# Fitting a minibinder to a fungal cupin

One tryptophan on the target meets the binder twice, touching both its first helix and its terminal strand. The target is a cupin type-1 domain-containing protein from leotiomyceta, possibly just one domain of it, and the minibinder has 73 residues.

Target sequence: METLPEPILYHLKPTKLIPNSHKPLLHYKNAFVKDGQVDRTKAFDTFCGNEWDVQWVVRYGQHQRSHYHSQSHEVMVVVSGPGRIRWGVADLSDDPQEHTSGTAYEDGGLELGVNVGDLFVIPAGVAHKSYDPSANTASFGCMHTWAL

Starting binder: MSKSPNELVKEIDDALFDEDDKEDKEPIEEFVKRKLENGEDVFDSDLNGPPGGDEDSIDPNSPFEVISFRKYR

Predicted complex (target, then binder):
């Protein structure tokens, strides 16, 4: 069985619109992974047995708005992927076509591809936006493609 | 040395709920207060959002699934 590695630390400075935190965003890889899958029961028992409350189990599309929580810290466990998370910056538009697949968000953030077993420790104040990276994007040549 | 699940949570708790946590809370609350006083957008979902995220963000057909836990400070 794999031991859990030391976390990767990301430091996110305040932006004009987002406070972020002096505390780093912590990123553990391969958390609760057994046979290529997250052991959901072990994850639930571990956190809920130590005064963390499960808030939701959610599949994210492409419309989540960037946000933070001023009153709480969050732990997020990726149980299925691929996904992407944009950290530390606000959206600059209300239109998902402009802030998710476009460029309508603040500079200075961090964008990570994520997958099964990625665990994030999100200090209060740190902005996050989770989304499905599969985009219907016209690239060079005005082609319309499906991507997952 | 291997890290057990309870050792992981203790490490997380120690990183977040250290003796400086109250000092970190006031700057964030002041940031939010300044935004509200200036009539600017506030992206703090604890003030204006339901727990569990925005309904528009959910796609049951997406491959991207997460479990979220929260602990109030």
């Amino acid at each position: 069985m794999e031991t859990l590695p030391e976390p990767i630390l990301y430091h996110l400075k305040p932006t004009k619109l987002i406070p972020n935190s002096h505390k780093p965003l912590l990123h553990y890889k391969n958390a609760f992974v057994k046979d290529g899958q997250v052991d959901r029961t072990k994850a639930f028992d571990t956190f809920c047995g130590n005064e963390w409350d499960v808030q939701w189990v959610v599949r994210y599309g492409q419309h989540q708005r960037s946000h933070y929580h001023s009153q709480s810290h969050e732990v997020m466990v990726v149980v299925s992927g691929p996904g992407r998370i944009r950290w530390g910056v606000a959206d600059l538009s209300d239109d998902p076509q402009e802030h998710t697949s476009g460029t309508a968000y603040e500079d200075g953030g961090l964008e990570l591809g994520v997958n099964v077993g990625d665990l994030f420790v999100i200090p209060a104040g740190v902005a996050h936006k989770s989304y499905d990276p599969s985009a219907n994007t016209a690239s060079f040549g005005c082609m319309h493609t499906w991507a997952l | 040395m291997s890290k057990s699940p309870n050792e992981l949570v203790k490490e997380i708790d120690d990183a977040l709920f250290d003796e400086d946590d109250k000092e970190d809370k006031e700057p964030i609350e002041e940031f939010v207060k300044r935004k509200l006083e200036n009539g600017e957008d506030v992206f703090d979902s604890d003030l204006n959002g339901p727990p569990g995220g925005d309904e528009d963000s959910i796609d049951p057909n997406s491959p991207f699934e997460v479990i979220s836990f929260r602990k109030y400070r």

Every structure here, and every verdict on binding, is computed rather than measured. Each round modifies the reference, the best design so far, which stays in place unless a variant beats it.

## Round 1: I58F+R73Q

Binder Ile58 only grazes the target, while Arg73 lies against target Gln71, Ser72, His73 and Ala124. Would we regret ordering I58F+R73Q? Not really; predicted binding is unchanged. Phe58 packs against target Val58 and Tyr60, and Gln73 keeps the backbone hydrogen bonds while trading some packing for a bond to His73.

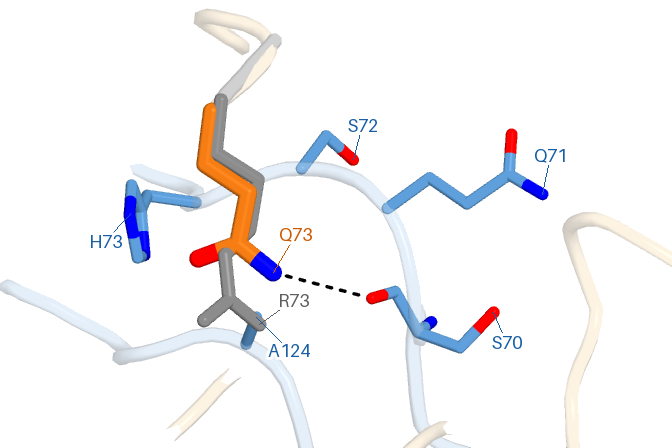
R73Q beside target Ser70 to His73 and Ala124, with the old side chain gray, the new one orange and target residues blue. These views use one predicted model apiece and draw its polar contacts as dashes; the description keeps to bonds found in a majority of the models.

## Round 2: R73H

Binder Arg73 also hydrogen-bonds to the backbone of target Ser70 and Gln71. Does R73H lose affinity? No, predicted affinity is preserved. Histidine retains both bonds and most of the packing, so arginine's charge seems dispensable.

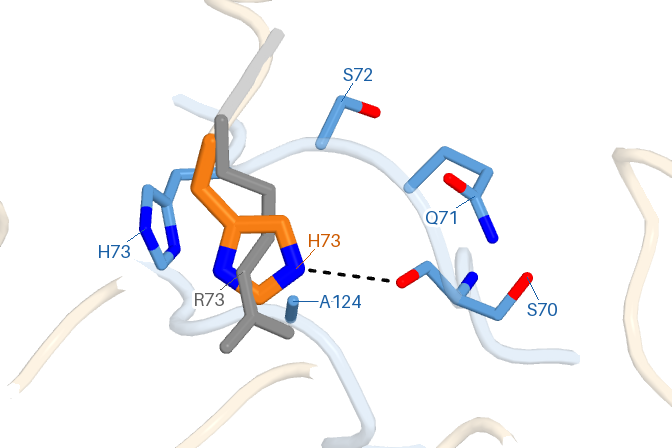
R73H near target Gln71, His73 and Ala124.

## Round 3: F17R

Binder Phe17 rests on target His73. Does F17R bind better? No, about the same in the model. Arginine gives up that contact and merely brushes target Lys23, suggesting the ring contributes little.

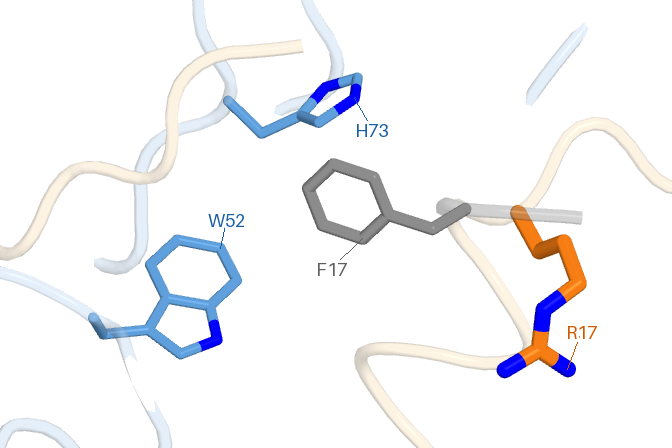
F17R with target Trp52 and His73.

## Round 4: D21E+F64P

Binder Asp21 forms a salt bridge with target Lys23 and hydrogen-bonds to His73. Binder Phe64 sits among target Val78, Ile85, Val114 and Tyr131, its backbone bonded to Tyr60. Would we regret D21E+F64P? Probably; predicted binding gets worse.

Glu21 keeps only the His73 bond, and Pro64 loses both packing and backbone pairing. Proline lacks the amide hydrogen that strands use to pair, making it the likelier culprit, though the substitutions come together.

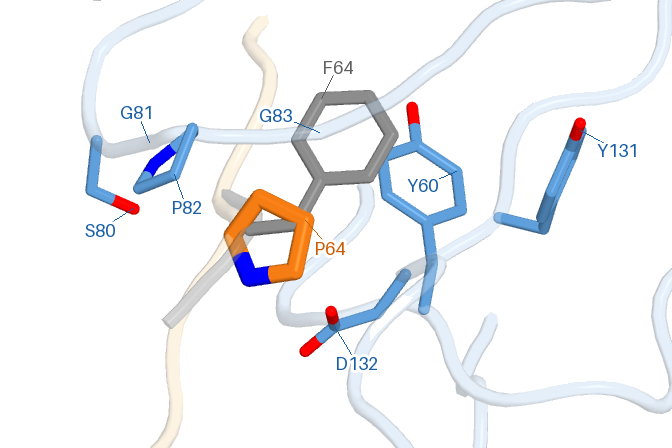
F64P near target Tyr60, Pro82 and Tyr131.

## Round 5: D20K+E29K

Binder Asp20 and Glu29 lie just within reach of target Lys23 and Gln71, respectively. Does D20K+E29K cost affinity? No, computed affinity holds. Neither lysine finds a firm partner, which may explain why reversing these charges matters so little.

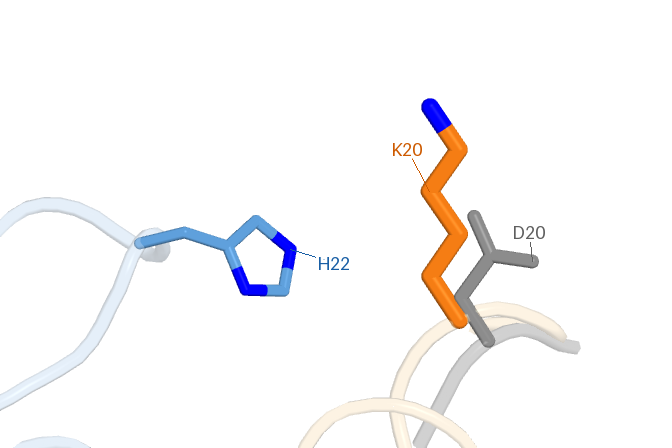
D20K beside target His22.

## Round 6: R34E+D46E

Binder Arg34 has no lasting target contact, while Asp46 hydrogen-bonds to target His69 and the backbone of Ser70 and Gln71. Is binding stronger with R34E+D46E? Yes, it is predicted to be, and this becomes the reference.

Glu46 exchanges the His69 and Gln71 bonds for one to target Ser72, while Glu34 stays off the target. Longer reach may help, as might the shift in charge, but neither substitution can claim the credit.

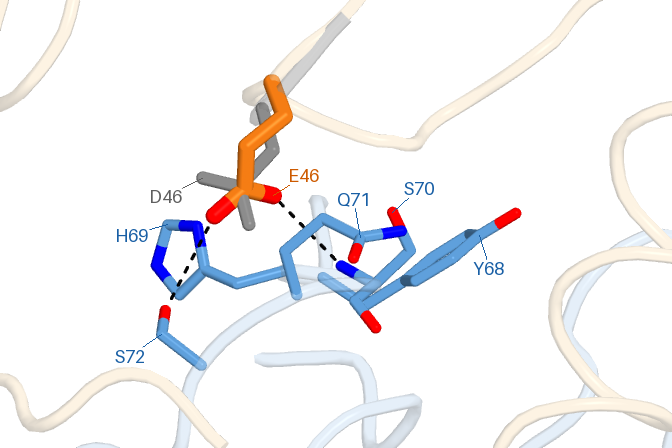
D46E beside target Tyr68 to Ser72.

## Round 7: F31K+S68P

Binder Phe31 covers target Leu17, Ile18 and Pro19. Binder Ser68 pairs with the backbone of target Gln55 and Trp56 and hydrogen-bonds to Glu74. Would we regret F31K+S68P? Very likely; predicted binding is far worse.

No reliable pose emerges, so the new contacts are unknown. A charge on a greasy patch and a proline within a paired strand could each be responsible.

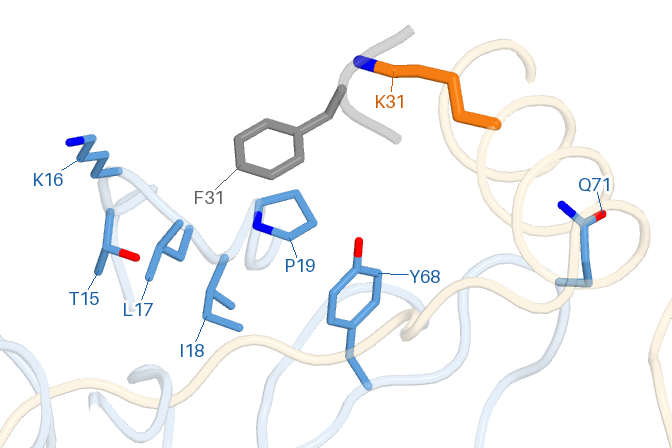
F31K, laid onto the earlier design's pose, near target Leu17, Ile18 and Pro19.

## Round 8: F64L

Binder Phe64 fills the pocket around target Val78, Val114 and Tyr131. Does F64L lose affinity? No, modelled affinity is preserved. Leucine's packing shrinks to target Gly83, Ser130 and Tyr131, but the Tyr60 backbone bond survives. Compared with proline, this suggests that pairing and some hydrophobic bulk suffice.

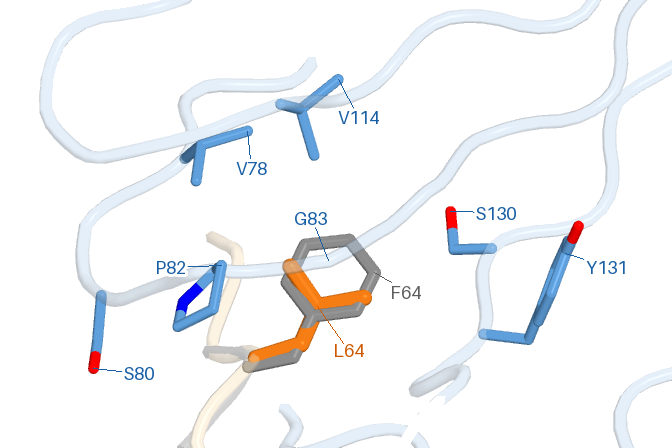
F64L among target Val78, Gly83, Ser130 and Tyr131.

## Round 9: F69M+K71Q

Binder Phe69 nestles among target Phe44, Phe47, Val75 and the tryptophan we began with, Trp52. Binder Lys71 forms a salt bridge with target Glu51. Does F69M+K71Q bind better? No, the prediction is worse.

Met69 packs only against target Phe47 and Val75, and neutral Gln71 loses the salt bridge, though both keep their backbone pairing. Either loss could account for the drop.

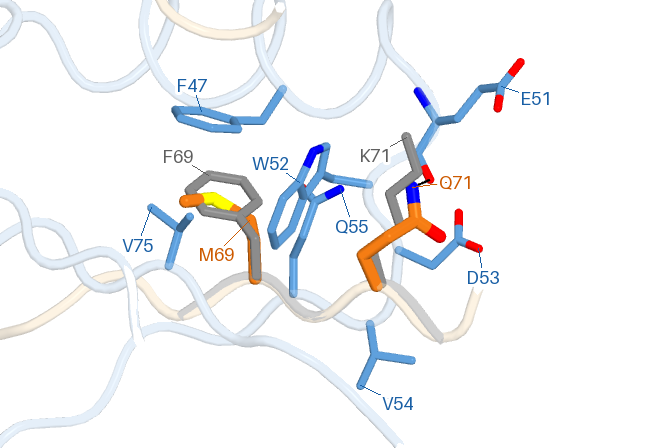
F69M+K71Q near target Phe47, Glu51, Trp52 and Val75.

## Round 10: D13E+R73Y

Binder Asp13 hydrogen-bonds to target Trp52, and Arg73 leans on target Gln71, His73 and Ala124. Would we regret D13E+R73Y? Not really; expected binding is unchanged. Glu13 preserves the bond and Tyr73 covers much the same surface, so the binder's last position again looks permissive.

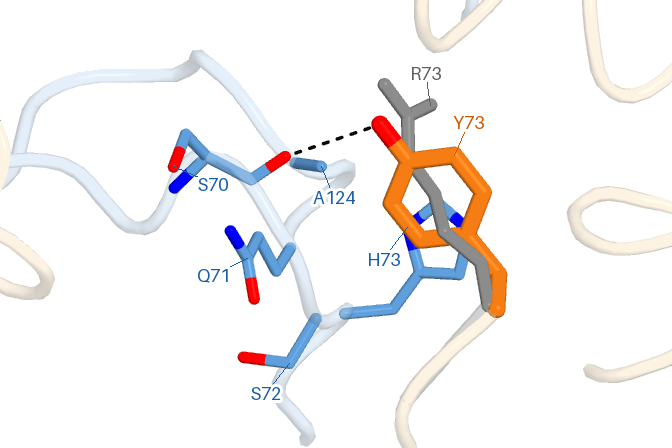
R73Y against target Ser70 to His73 and Ala124.

## Round 11: E46D+F69I

Binder Glu46 hydrogen-bonds to target Ser70 and Ser72, and Phe69 occupies the aromatic pocket by target Trp52. Does E46D+F69I lose affinity? No, it is predicted to hold.

Asp46 retains only packing on target Gln71, while Ile69 touches Phe47 and Trp52. The ring thus seems optional, which points round 9's drop toward the lost salt bridge or methionine's particular fit. It also cautions against crediting Glu46 for round 6.

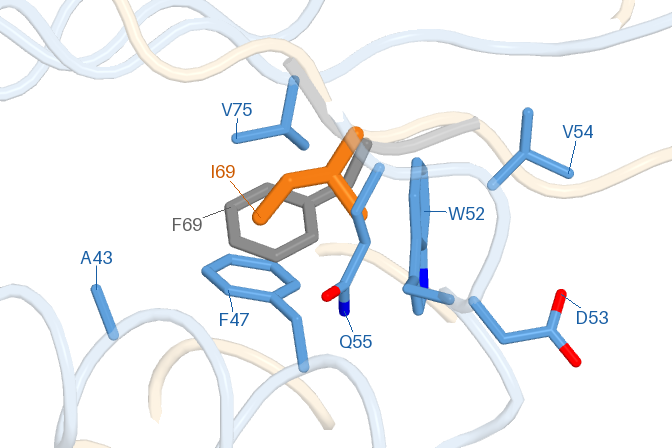
F69I among target Phe47, Trp52 and Val75.

## Round 12: V66I

Binder Val66 pairs with target Val58 and contacts Tyr60, Met76 and Val78. Does V66I bind better? No, about the same by prediction. Isoleucine keeps the same partners, as suits another branched, strand-favoring side chain.

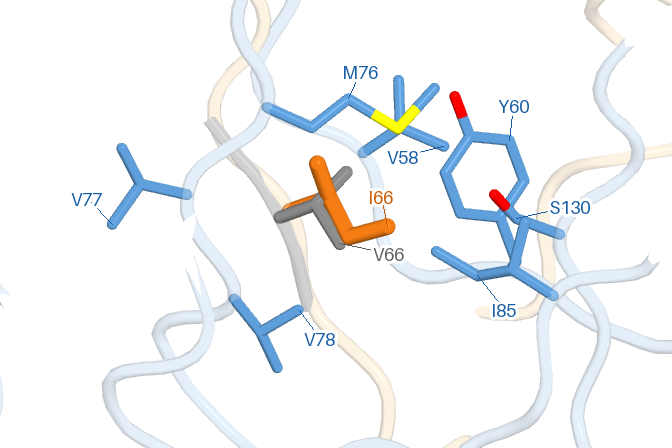
V66I near target Val58, Tyr60, Met76 and Val78.

## Round 13: D59T+I67V

Binder Asp59 pairs with the backbone of target Arg59 and touches Gly61, close to the similarly charged Asp132. Binder Ile67 packs against target Arg40, Phe44, Val57 and Val79. Would we regret D59T+I67V? Probably; computed binding weakens.

Thr59 removes the like-charge pairing but loses target Gly61, and the shorter Val67 no longer reaches Arg40. Thinner packing may be the cause, though we cannot say at which position.

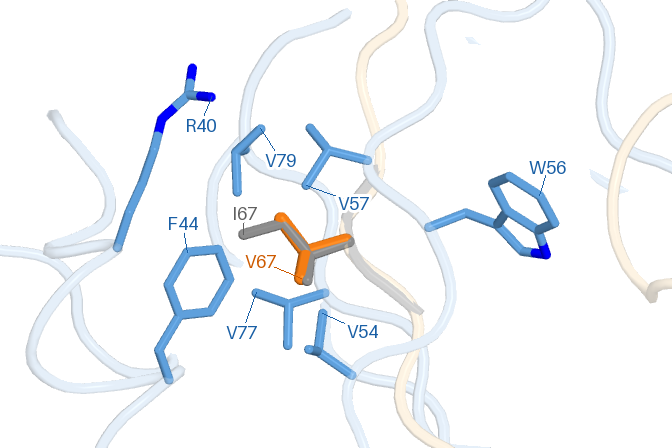
I67V among target Arg40, Phe44, Val57 and Val79.

## Round 14: S68V

Binder Ser68 offers its hydroxyl to target Glu74 and its backbone to Gln55 and Trp56. Does S68V lose affinity? No, predicted affinity is preserved. Valine keeps the pairing and packs against all three, so the backbone, which proline would disrupt, probably matters more than the hydroxyl.

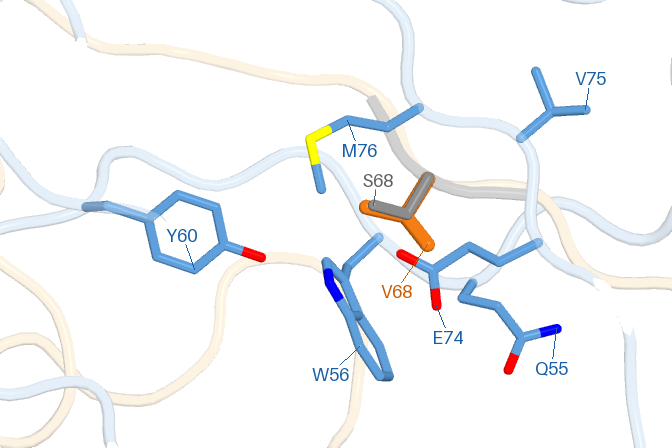
S68V beside target Gln55, Trp56 and Glu74.

## Round 15: P27I

Binder Pro27, in the second helix, makes no persistent contact with the target. Does P27I bind better? Yes, in the prediction, and it becomes the reference.

Ile27 also stays off the target, but nearby binder Lys25 and Glu29 now hydrogen-bond to target Gln71. Replacing proline may let the helix settle differently, an indirect effect.

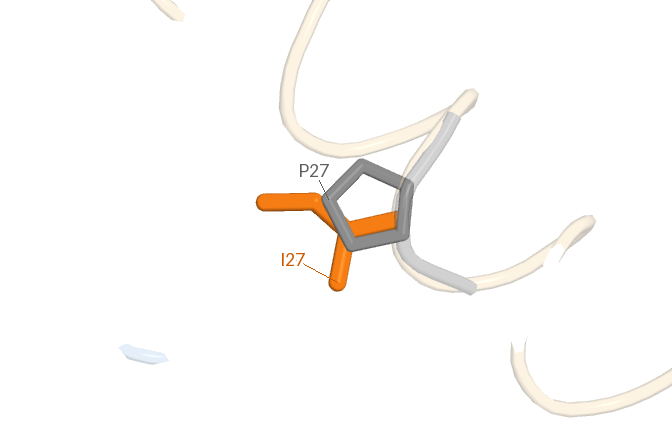
P27I, with no target residue close enough to draw.

## Round 16: K3F

Binder Lys3 touches target Leu4. Would we regret K3F? Not really; modelled binding is unchanged. Phenylalanine makes the same contact, and this chain end seems indifferent to charge or ring.

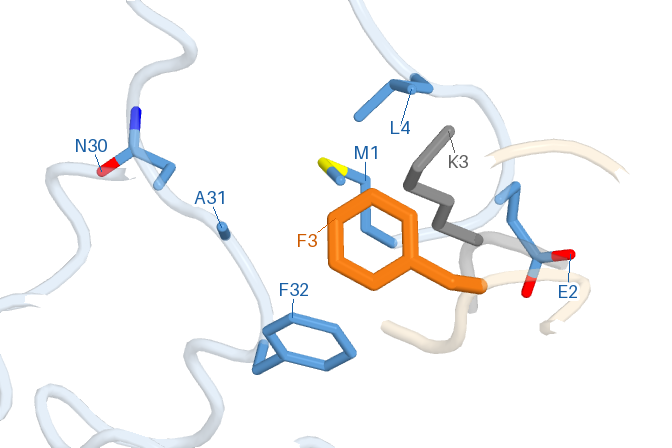
K3F near target Glu2, Leu4 and Phe32.

## Round 17: D44L

Binder Asp44 lies against target Tyr68 and hydrogen-bonds to Ser70. Does D44L lose affinity? No, computed affinity holds. Leucine drops the hydrogen bonds but packs along target Tyr68, His69 and Ser70, perhaps an even trade.

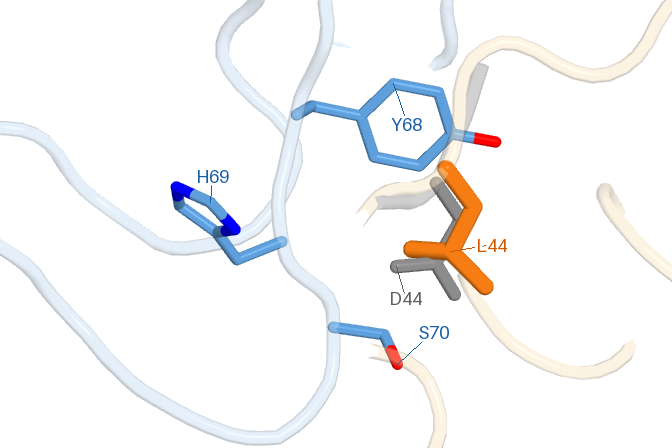
D44L along target Tyr68, His69 and Ser70.

## Round 18: A15L+E40Q

Binder Ala15 skims target Lys23 and Leu26, and Glu40 skims target Lys16. Does A15L+E40Q bind better? No, predicted binding is about the same. Leu15 gains packing on Leu26 and a backbone bond to Lys23, while Gln40 remains marginal. Binder Asp21 loses its salt bridge to Lys23, possibly offsetting the gain.

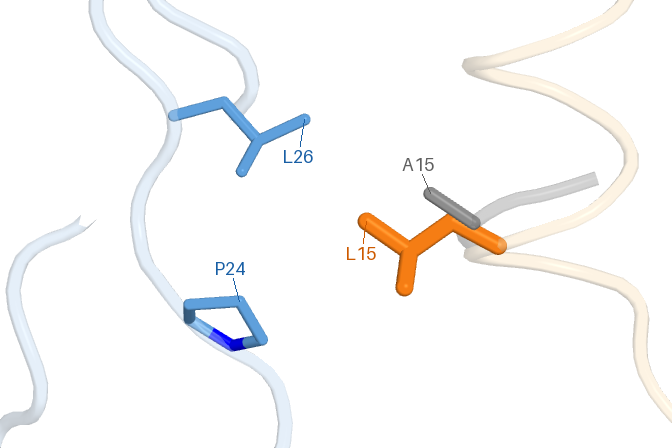
A15L beside target Pro24 and Leu26.

## What this target wants

The best design carries P27I+R34E+D46E. Its modelled interface is confident, and it is predicted to bind far better than the start.

Final binder: MSKSPNELVKEIDDALFDEDDKEDKEIIEEFVKEKLENGEDVFDSELNGPPGGDEDSIDPNSPFEVISFRKYR

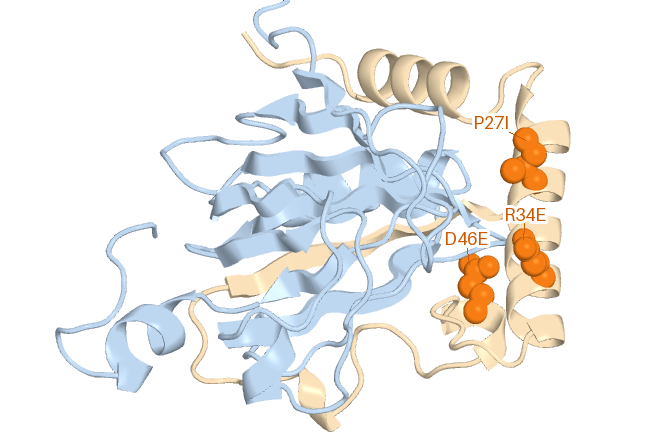
The final complex, with the target pale blue, the binder pale orange and side chains that differ from the start as orange spheres.

The predictions favor an unbroken binder strand from position 64 to 71, paired with the target's backbone. It suits hydrophobic side chains: Phe or Leu at 64, Val or Ile at 66, and Phe or Ile at 69. Keeping Ile67, Asp59 and the Lys71 that faces target Glu51 is prudent, although each changes only alongside another substitution.

Beyond the strand, the models place binder Ile12 and Leu16 against target Trp52, Phe31 and Phe43 over target Leu17 and Ile18, and acidic residues near target Lys23. They favor isoleucine over proline at binder position 27 and the glutamate pair at 34 and 46, while positions 3, 17, 44 and 73 tolerate varied chemistry. Above all, the predictions argue against proline within the strand and, tentatively, a charge at position 31.